The target is a YbgC/FadM family acyl-CoA thioesterase from Alphaproteobacteria.

Target sequence: MNNLSKSQAGNQTQNHIHALRVYWEDTDAAGIVYYANYLKYTERARSEILYAAGIDQTEMRETGGVVLAVRACNTEYHLPARLGDQLEVHTAVIAVKGASFELRQTVMRGIDALVVMDVRLACIDPISGKPARLPAQIKAVLSGTKV

Starting antibody Fv, numbered sequentially along each chain: VH: EVQLVESGGGLIQPGGSLRLSCVVSGFTFSNHYDSWIRQAPGKGLEWVSVIYGRGITFYADSVKGRFTISRDSSQNTLYLQMNSLRAEDTAVYYCAREDSFYVAWGQGTLVTVSS VL: DIQMTQSPSPLSASVGDRVTITCQASQDVFELLNWYQQKPGKAPKLLIHDADSLEAGVPSRFSGSGSGTDFTFTISSLQPEDIATYYCQQTFEYSWTFGGGTKVEIK

Here is the predicted structure of the unmutated complex.
């Protein structure tokens, strides 16, 4: 079963998991992942959710009339990741509003939670700069609805 | 402004078929939901079906296997093919469209299923 | 499907009264809940989207609140033109299920 589960028994939401390996380019002189690179890991995880759902962010802007933008990010760093570590970014929906949503993204190594990140994304009309309601496909992703 | 106009309702015998149409005018962004909602006489609103994205569809259990929602290639006409109609399908049928900027409903078309 | 339970039904009140309608979802719908007004022979009219956001042109006496599973719709001072049936609707999951409706009448 895909991490974006089918809606066979109504509304079920499952955590999405994005696997990655730490490469040399991710690490600093101390041999651990530079803290800012965790933002790249969580961004890739969010992008992979959209790709898996068939959502094209360029099309969303050009024909859908809206963009998603990160408005806030709260990160807690508990344990370092090191060169060669195999990590998983676990993404869960923790809040949904009409024009925004919040995800909890946890960078895991096995059972250890290395980094916990709460990310709030807003749906914005790029012409007016005002909030716009979440598009149909984004709501479907957030509810775990997929064909 | 977006306007929706339903058509195709009427009187039909049980077991018959009807095809409802909903013509959407005005500008619409591609990231929208299209729905059919019905209301039996004196009763509340009941969601019937939705279509969104590249043709993802869902149906209420009461109509699954009998009704089919579709859109034309322009997405400016929404259809509901209703087969094997039953008396309990008697209702006013509304179409609705929602995108990031508006929610619009049609005025409804009456379907009566009786002998 | 997400079941929406709406109460009371029906409701009688006097002009000027504060009217409160509640809606309970069978599972978490976050803030994705709409409130509609329907007058006899008319299509439903959206009043409040996403729990608490008034639609353009809707009088400020209408308000909504809540999140998760418990939602409230309020008319702060009932007017004669507010006689109608009110419906909640979840828009989180594809089924867009409605509450059973609350018919508001004048005593």

All structures and binding effects described here are computed, not measured, and may be mistaken.

The first mutant combines heavy S30→Y/N31→Y/I56→L with light D28→Y. Of the original residues, only heavy N31 reaches the target, grazing G64. The mutant greatly underperforms the starting design in silico. No reliable pose emerges, and the sparse original contacts do not explain why.

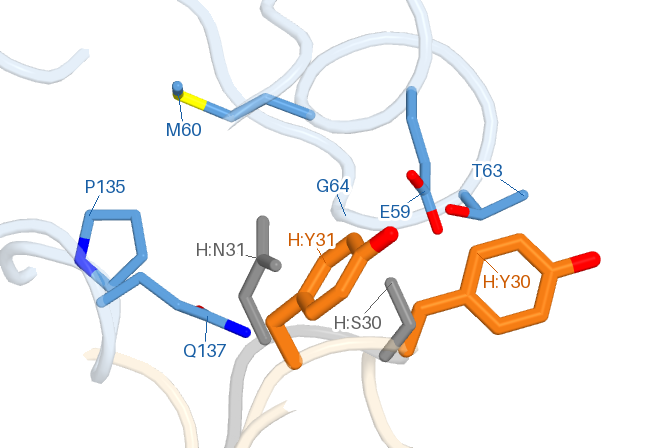
Heavy S30→Y/N31→Y is overlaid on the starting pose, with old side chains gray, new ones orange and target residues, including T63, G64 and P135, blue. The close-ups each come from a single predicted structure, whose polar contacts are dashed; some don't hold up in repeat predictions, and the text doesn't count them.

Heavy H32→M/Y52→F with light E31→Q/D50→Q alters several contacts: heavy Y52 rests on target A136, light E31 pairs backbones with target V96 and lies against K97, and light D50 brushes target G98. By the model, binding becomes far less likely, and the complex is unresolved. Removing two negative charges near target K97 may contribute.

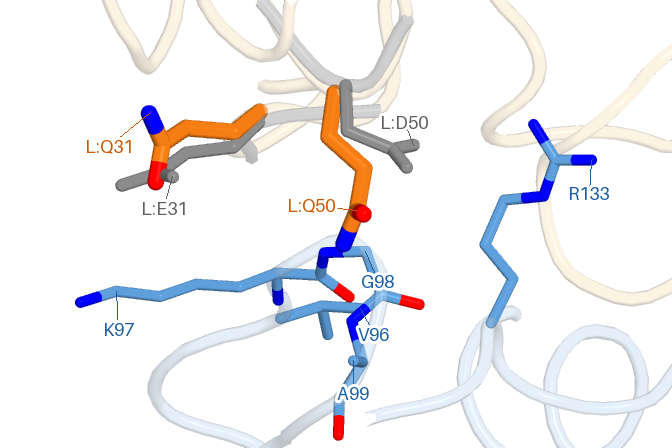
Light E31→Q/D50→Q is overlaid on the starting pose beside target V96, K97 and G98.

Heavy F29→K/S100→Q with light L32→R replaces a serine touching target A132, a leucine against target V96 and K97, and a phenylalanine with no steady partner. These changes are expected to reduce affinity sharply. The model finds no dependable placement, perhaps because arginine brings positive charge toward target K97 or glutamine crowds the serine's site.

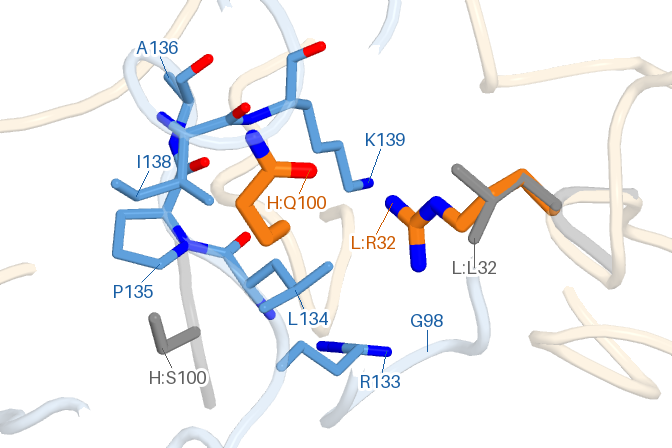
Heavy S100→Q and light L32→R are superimposed on the starting pose near target G98, R133 and K139.

In heavy F101→H/Y102→W with light F30→V, only light F30 has lasting contacts, with target V93 and V96. This mutant underperforms badly in silico and lacks a credible pose. Valine may cover that hydrophobic strand less well than a ring, although the heavy changes could also be responsible.

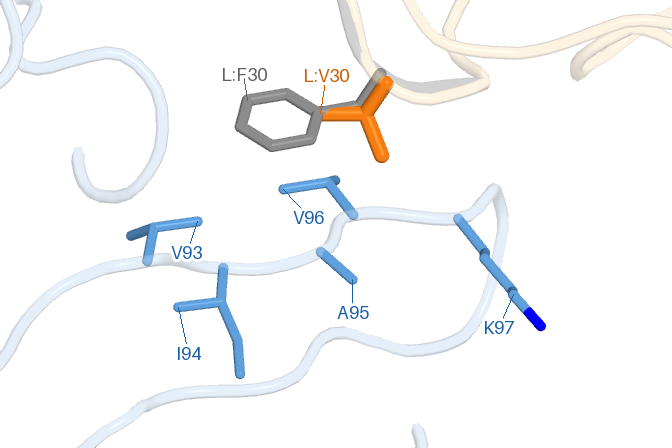
Light F30→V is overlaid on the starting pose beside target V93, A95 and V96.

Heavy F29→Y/F58→H/F101→Y with light E93→S changes residues that all lack steady target contacts. The mutant outperforms the starting design in silico and becomes the incumbent. Heavy Y29 lies against target G64 and G65, while heavy Y101 hydrogen-bonds to the target G65 backbone and nestles against V66, D125 and A132. Heavy H58 and light S93 make only glancing contact. Elsewhere, heavy S30 and Y52 gain hydrogen bonds to the backbones of target G64 and K146, respectively. Tyrosine plausibly suits this loop because glycines leave their backbone accessible to a ring and its hydroxyl, though no change is tested alone.

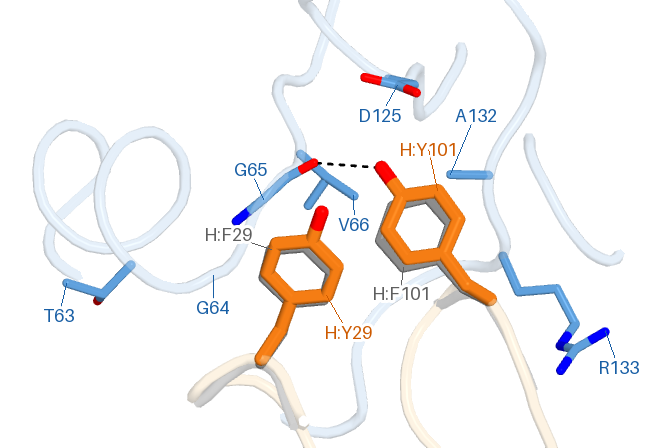
Heavy F29→Y/F101→Y is shown with target G64, G65, V66, D125 and A132.

On this background, heavy R54→K with light S53→T/W96→Y replaces an arginine that hydrogen-bonds to the target V147 backbone; neither light residue has a steady contact. The model judges this mutant less likely to bind. The pose shifts: heavy K54 merely grazes target T63, light Y96 hydrogen-bonds to target R133, and heavy Y29 and S30 lose contacts with target T63 to G65. That loss probably outweighs new packing elsewhere.

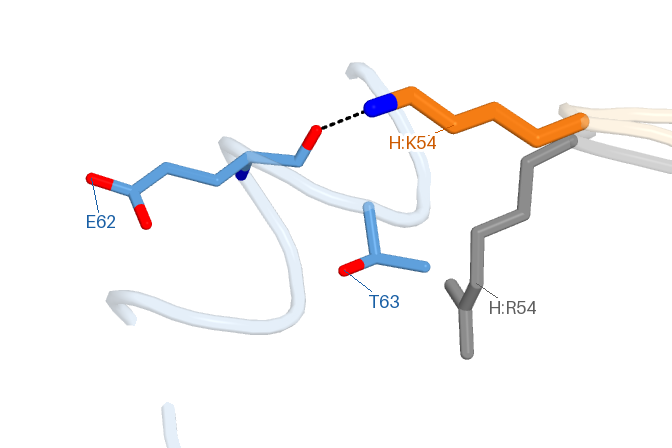
Heavy R54→K appears near target E62 and T63, with the incumbent laid onto the mutant's pose.

Heavy Y33→E with light E55→M/T91→I removes a ring lying on target A136, a glutamate salt-bridged to target R133 and a threonine skimming target K139. A large reduction in affinity is expected, with no trustworthy pose. Losing the salt bridge and placing a charge against alanine are both plausible causes.

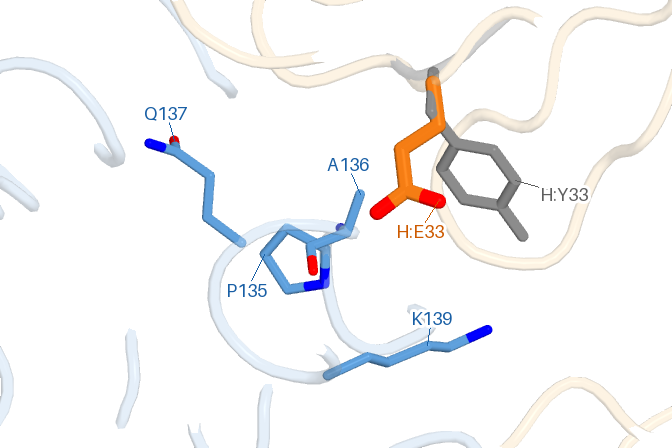
Heavy Y33→E is overlaid on the incumbent's pose beside target P135, A136 and Q137.

In heavy H58→F/Y102→G/V103→G with light W96→Y, the histidine lightly touches target T145 and K146, while heavy Y102 bonds through its backbone to target R133, which heavy V103 brushes. The mutant underperforms the incumbent in silico. It adopts a different pose, with the changed heavy residues disengaged and light Y96 just reaching target R133. Adjacent glycines may leave the heavy loop too flexible.

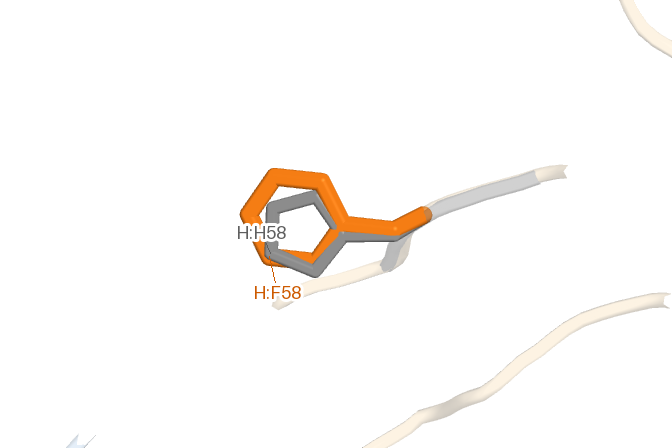
Heavy H58→F is shown with the incumbent laid onto the mutant's pose and no target residue near enough to draw.

Heavy R54→S/Y101→E with light L32→F changes the partners of target V147, of target G65, V66, D125 and A132, and of target V96 and K97, respectively. Binding is much less likely by the model, which cannot place the antibody reliably. Glutamate may be repelled by target D125, and phenylalanine may overfill the leucine's space.

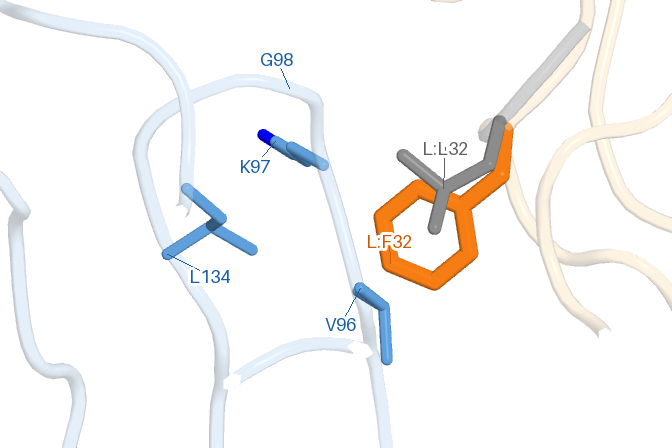
Light L32→F is superimposed on the incumbent's pose near target V96, K97 and L134.

Next comes heavy N31→D/S100→T with light T91→F/F92→S. Heavy N31 contacts target G64 and P135, and heavy S100 fits against target A132 and hydrogen-bonds to the R133 backbone. Light T91 grazes target K139, and light F92 covers target L142 and S143. The changes are expected to reduce affinity greatly, and no pose is well supported. Threonine's methyl may disturb the close backbone pairing, or losing the phenyl ring may uncover target L142.

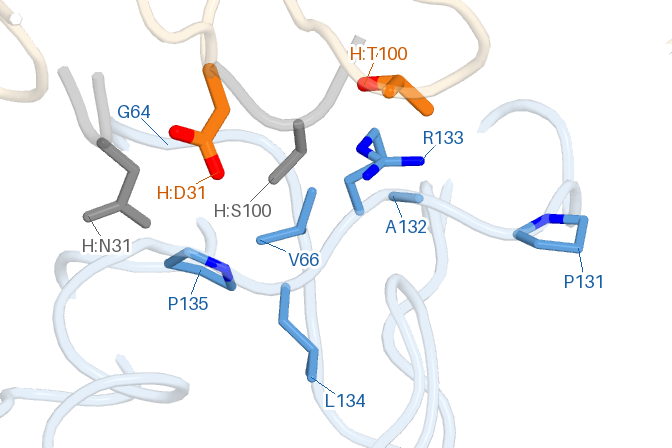
Heavy N31→D/S100→T is shown with target G64, A132, R133 and P135.

Heavy Y29→Q/R54→I/Y101→N/V103→E replaces both tyrosines at the target's glycine loop, the arginine bonded to target V147 and the valine near target R133. In silico it underperforms by a wide margin, without a convincing pose. The smaller amides probably cannot reproduce the rings' packing.

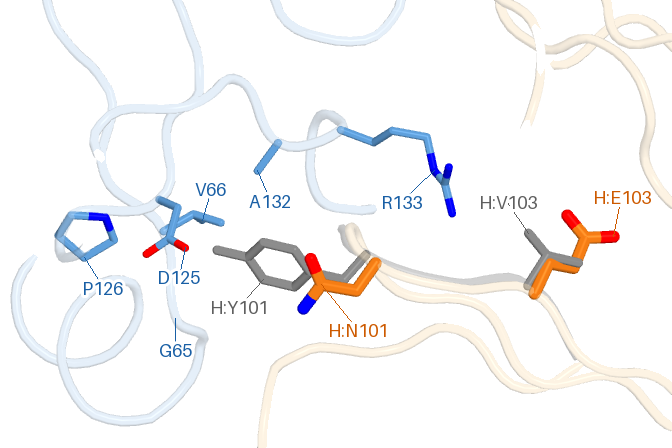
Heavy Y101→N/V103→E is overlaid on the incumbent's pose near target G65, V66, D125 and R133.

Heavy Y102→R/V103→S with light W96→Y changes two neighbours of target R133 and a tryptophan without a steady partner. These changes are expected to enhance affinity, and the mutant becomes the incumbent. Heavy R102 and S103 only brush target R133, and heavy Y52 loses its bond to target K146, but light Y96 and the light T91 backbone both hydrogen-bond to target K139. Those bonds may explain the gain. Light W96→Y also occurs in two mutants that underperform, however, so any benefit seems to depend on the accompanying changes.

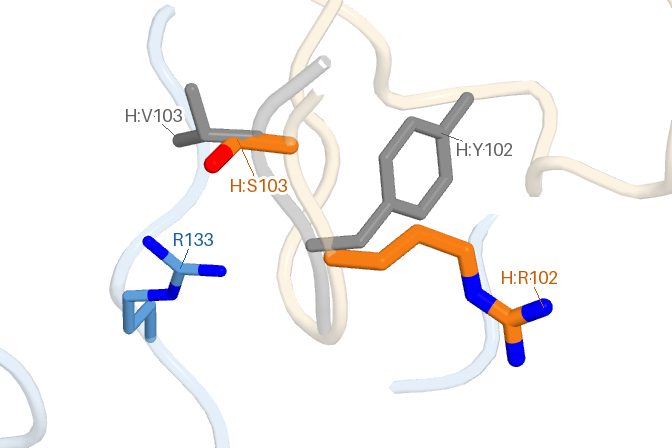
Heavy Y102→R/V103→S is shown beside target R133.

Heavy Y29→S/S100→G/Y101→L with light Y94→Q alters the contacts with the target's glycine loop, its R133 backbone and, through light Y94, its T145. By the model this mutant is far less likely to bind, and its placement is uncertain. Lost aromatic surface and a looser heavy loop are possible reasons.

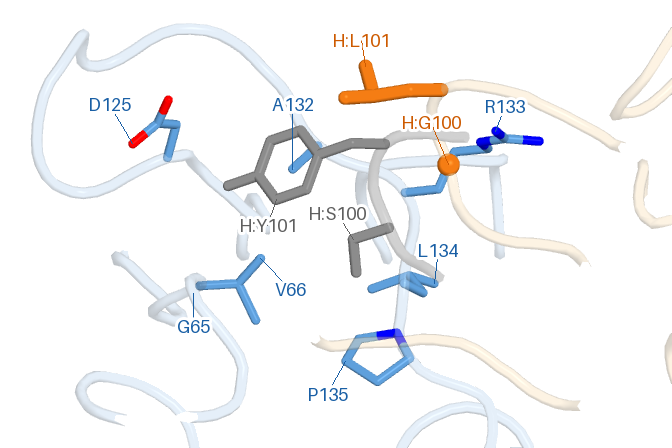
Heavy S100→G/Y101→L is overlaid on the incumbent's pose near target G65, V66, A132 and R133.

Heavy R54→K with light S53→T/S95→P replaces an arginine now salt-bridged to target E59 and two serines without steady contacts. The mutant roughly matches the incumbent in silico and is not adopted. Heavy K54 scarcely reaches target E59, and light T53 and P95 remain disengaged. Light Y94 and Y96 lose target T145 and K139, but gains elsewhere, including a salt bridge from heavy E98 to target R133, may compensate.

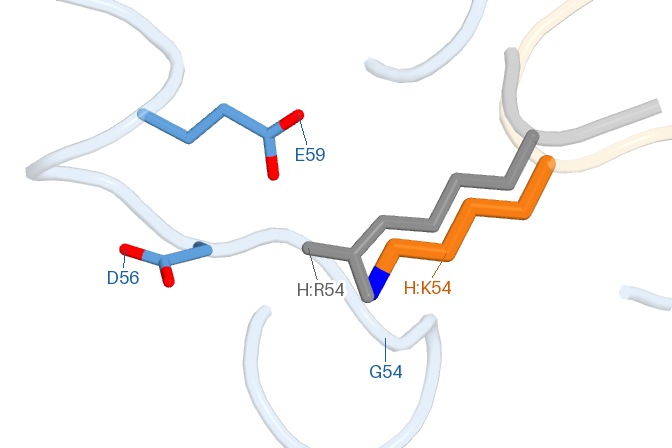
Heavy R54→K is shown with target G54, D56 and E59.

The best design carries heavy F29→Y/F58→H/F101→Y/Y102→R/V103→S and light E93→S/W96→Y. It far outperforms the starting design in silico, although its interface is predicted with only moderate confidence.

Final sequence: VH: EVQLVESGGGLIQPGGSLRLSCVVSGFTYSNHYDSWIRQAPGKGLEWVSVIYGRGITHYADSVKGRFTISRDSSQNTLYLQMNSLRAEDTAVYYCAREDSYRSAWGQGTLVTVSS VL: DIQMTQSPSPLSASVGDRVTITCQASQDVFELLNWYQQKPGKAPKLLIHDADSLEAGVPSRFSGSGSGTDFTFTISSLQPEDIATYYCQQTFSYSYTFGGGTKVEIK

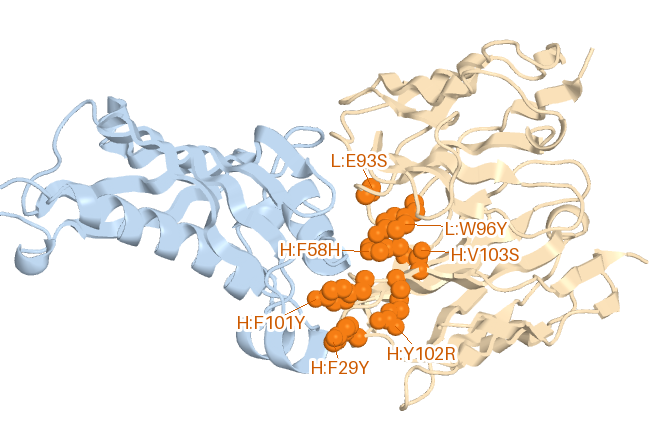
The final complex shows the target in pale blue and the binder in pale orange, with changed side chains as orange spheres.

The predictions favor tyrosines at heavy 29 and 101 against target G64 to V66, and small serines at heavy 30 and 100 that bond to the backbone at target T63, G64 and R133. They favor retaining aromatic rings at heavy 33 and 52 over target A136, light F30, E31 and L32 along the target V96 strand, and light F92 on target L142. Light Y96 can offer a hydroxyl to target K139 when accompanied by heavy R102 and S103. They disfavor replacing these rings with small or acidic side chains, enlarging heavy S100 or light L32, and placing glycines at heavy 102 and 103. Because every mutant combines several changes, each preference remains an inference.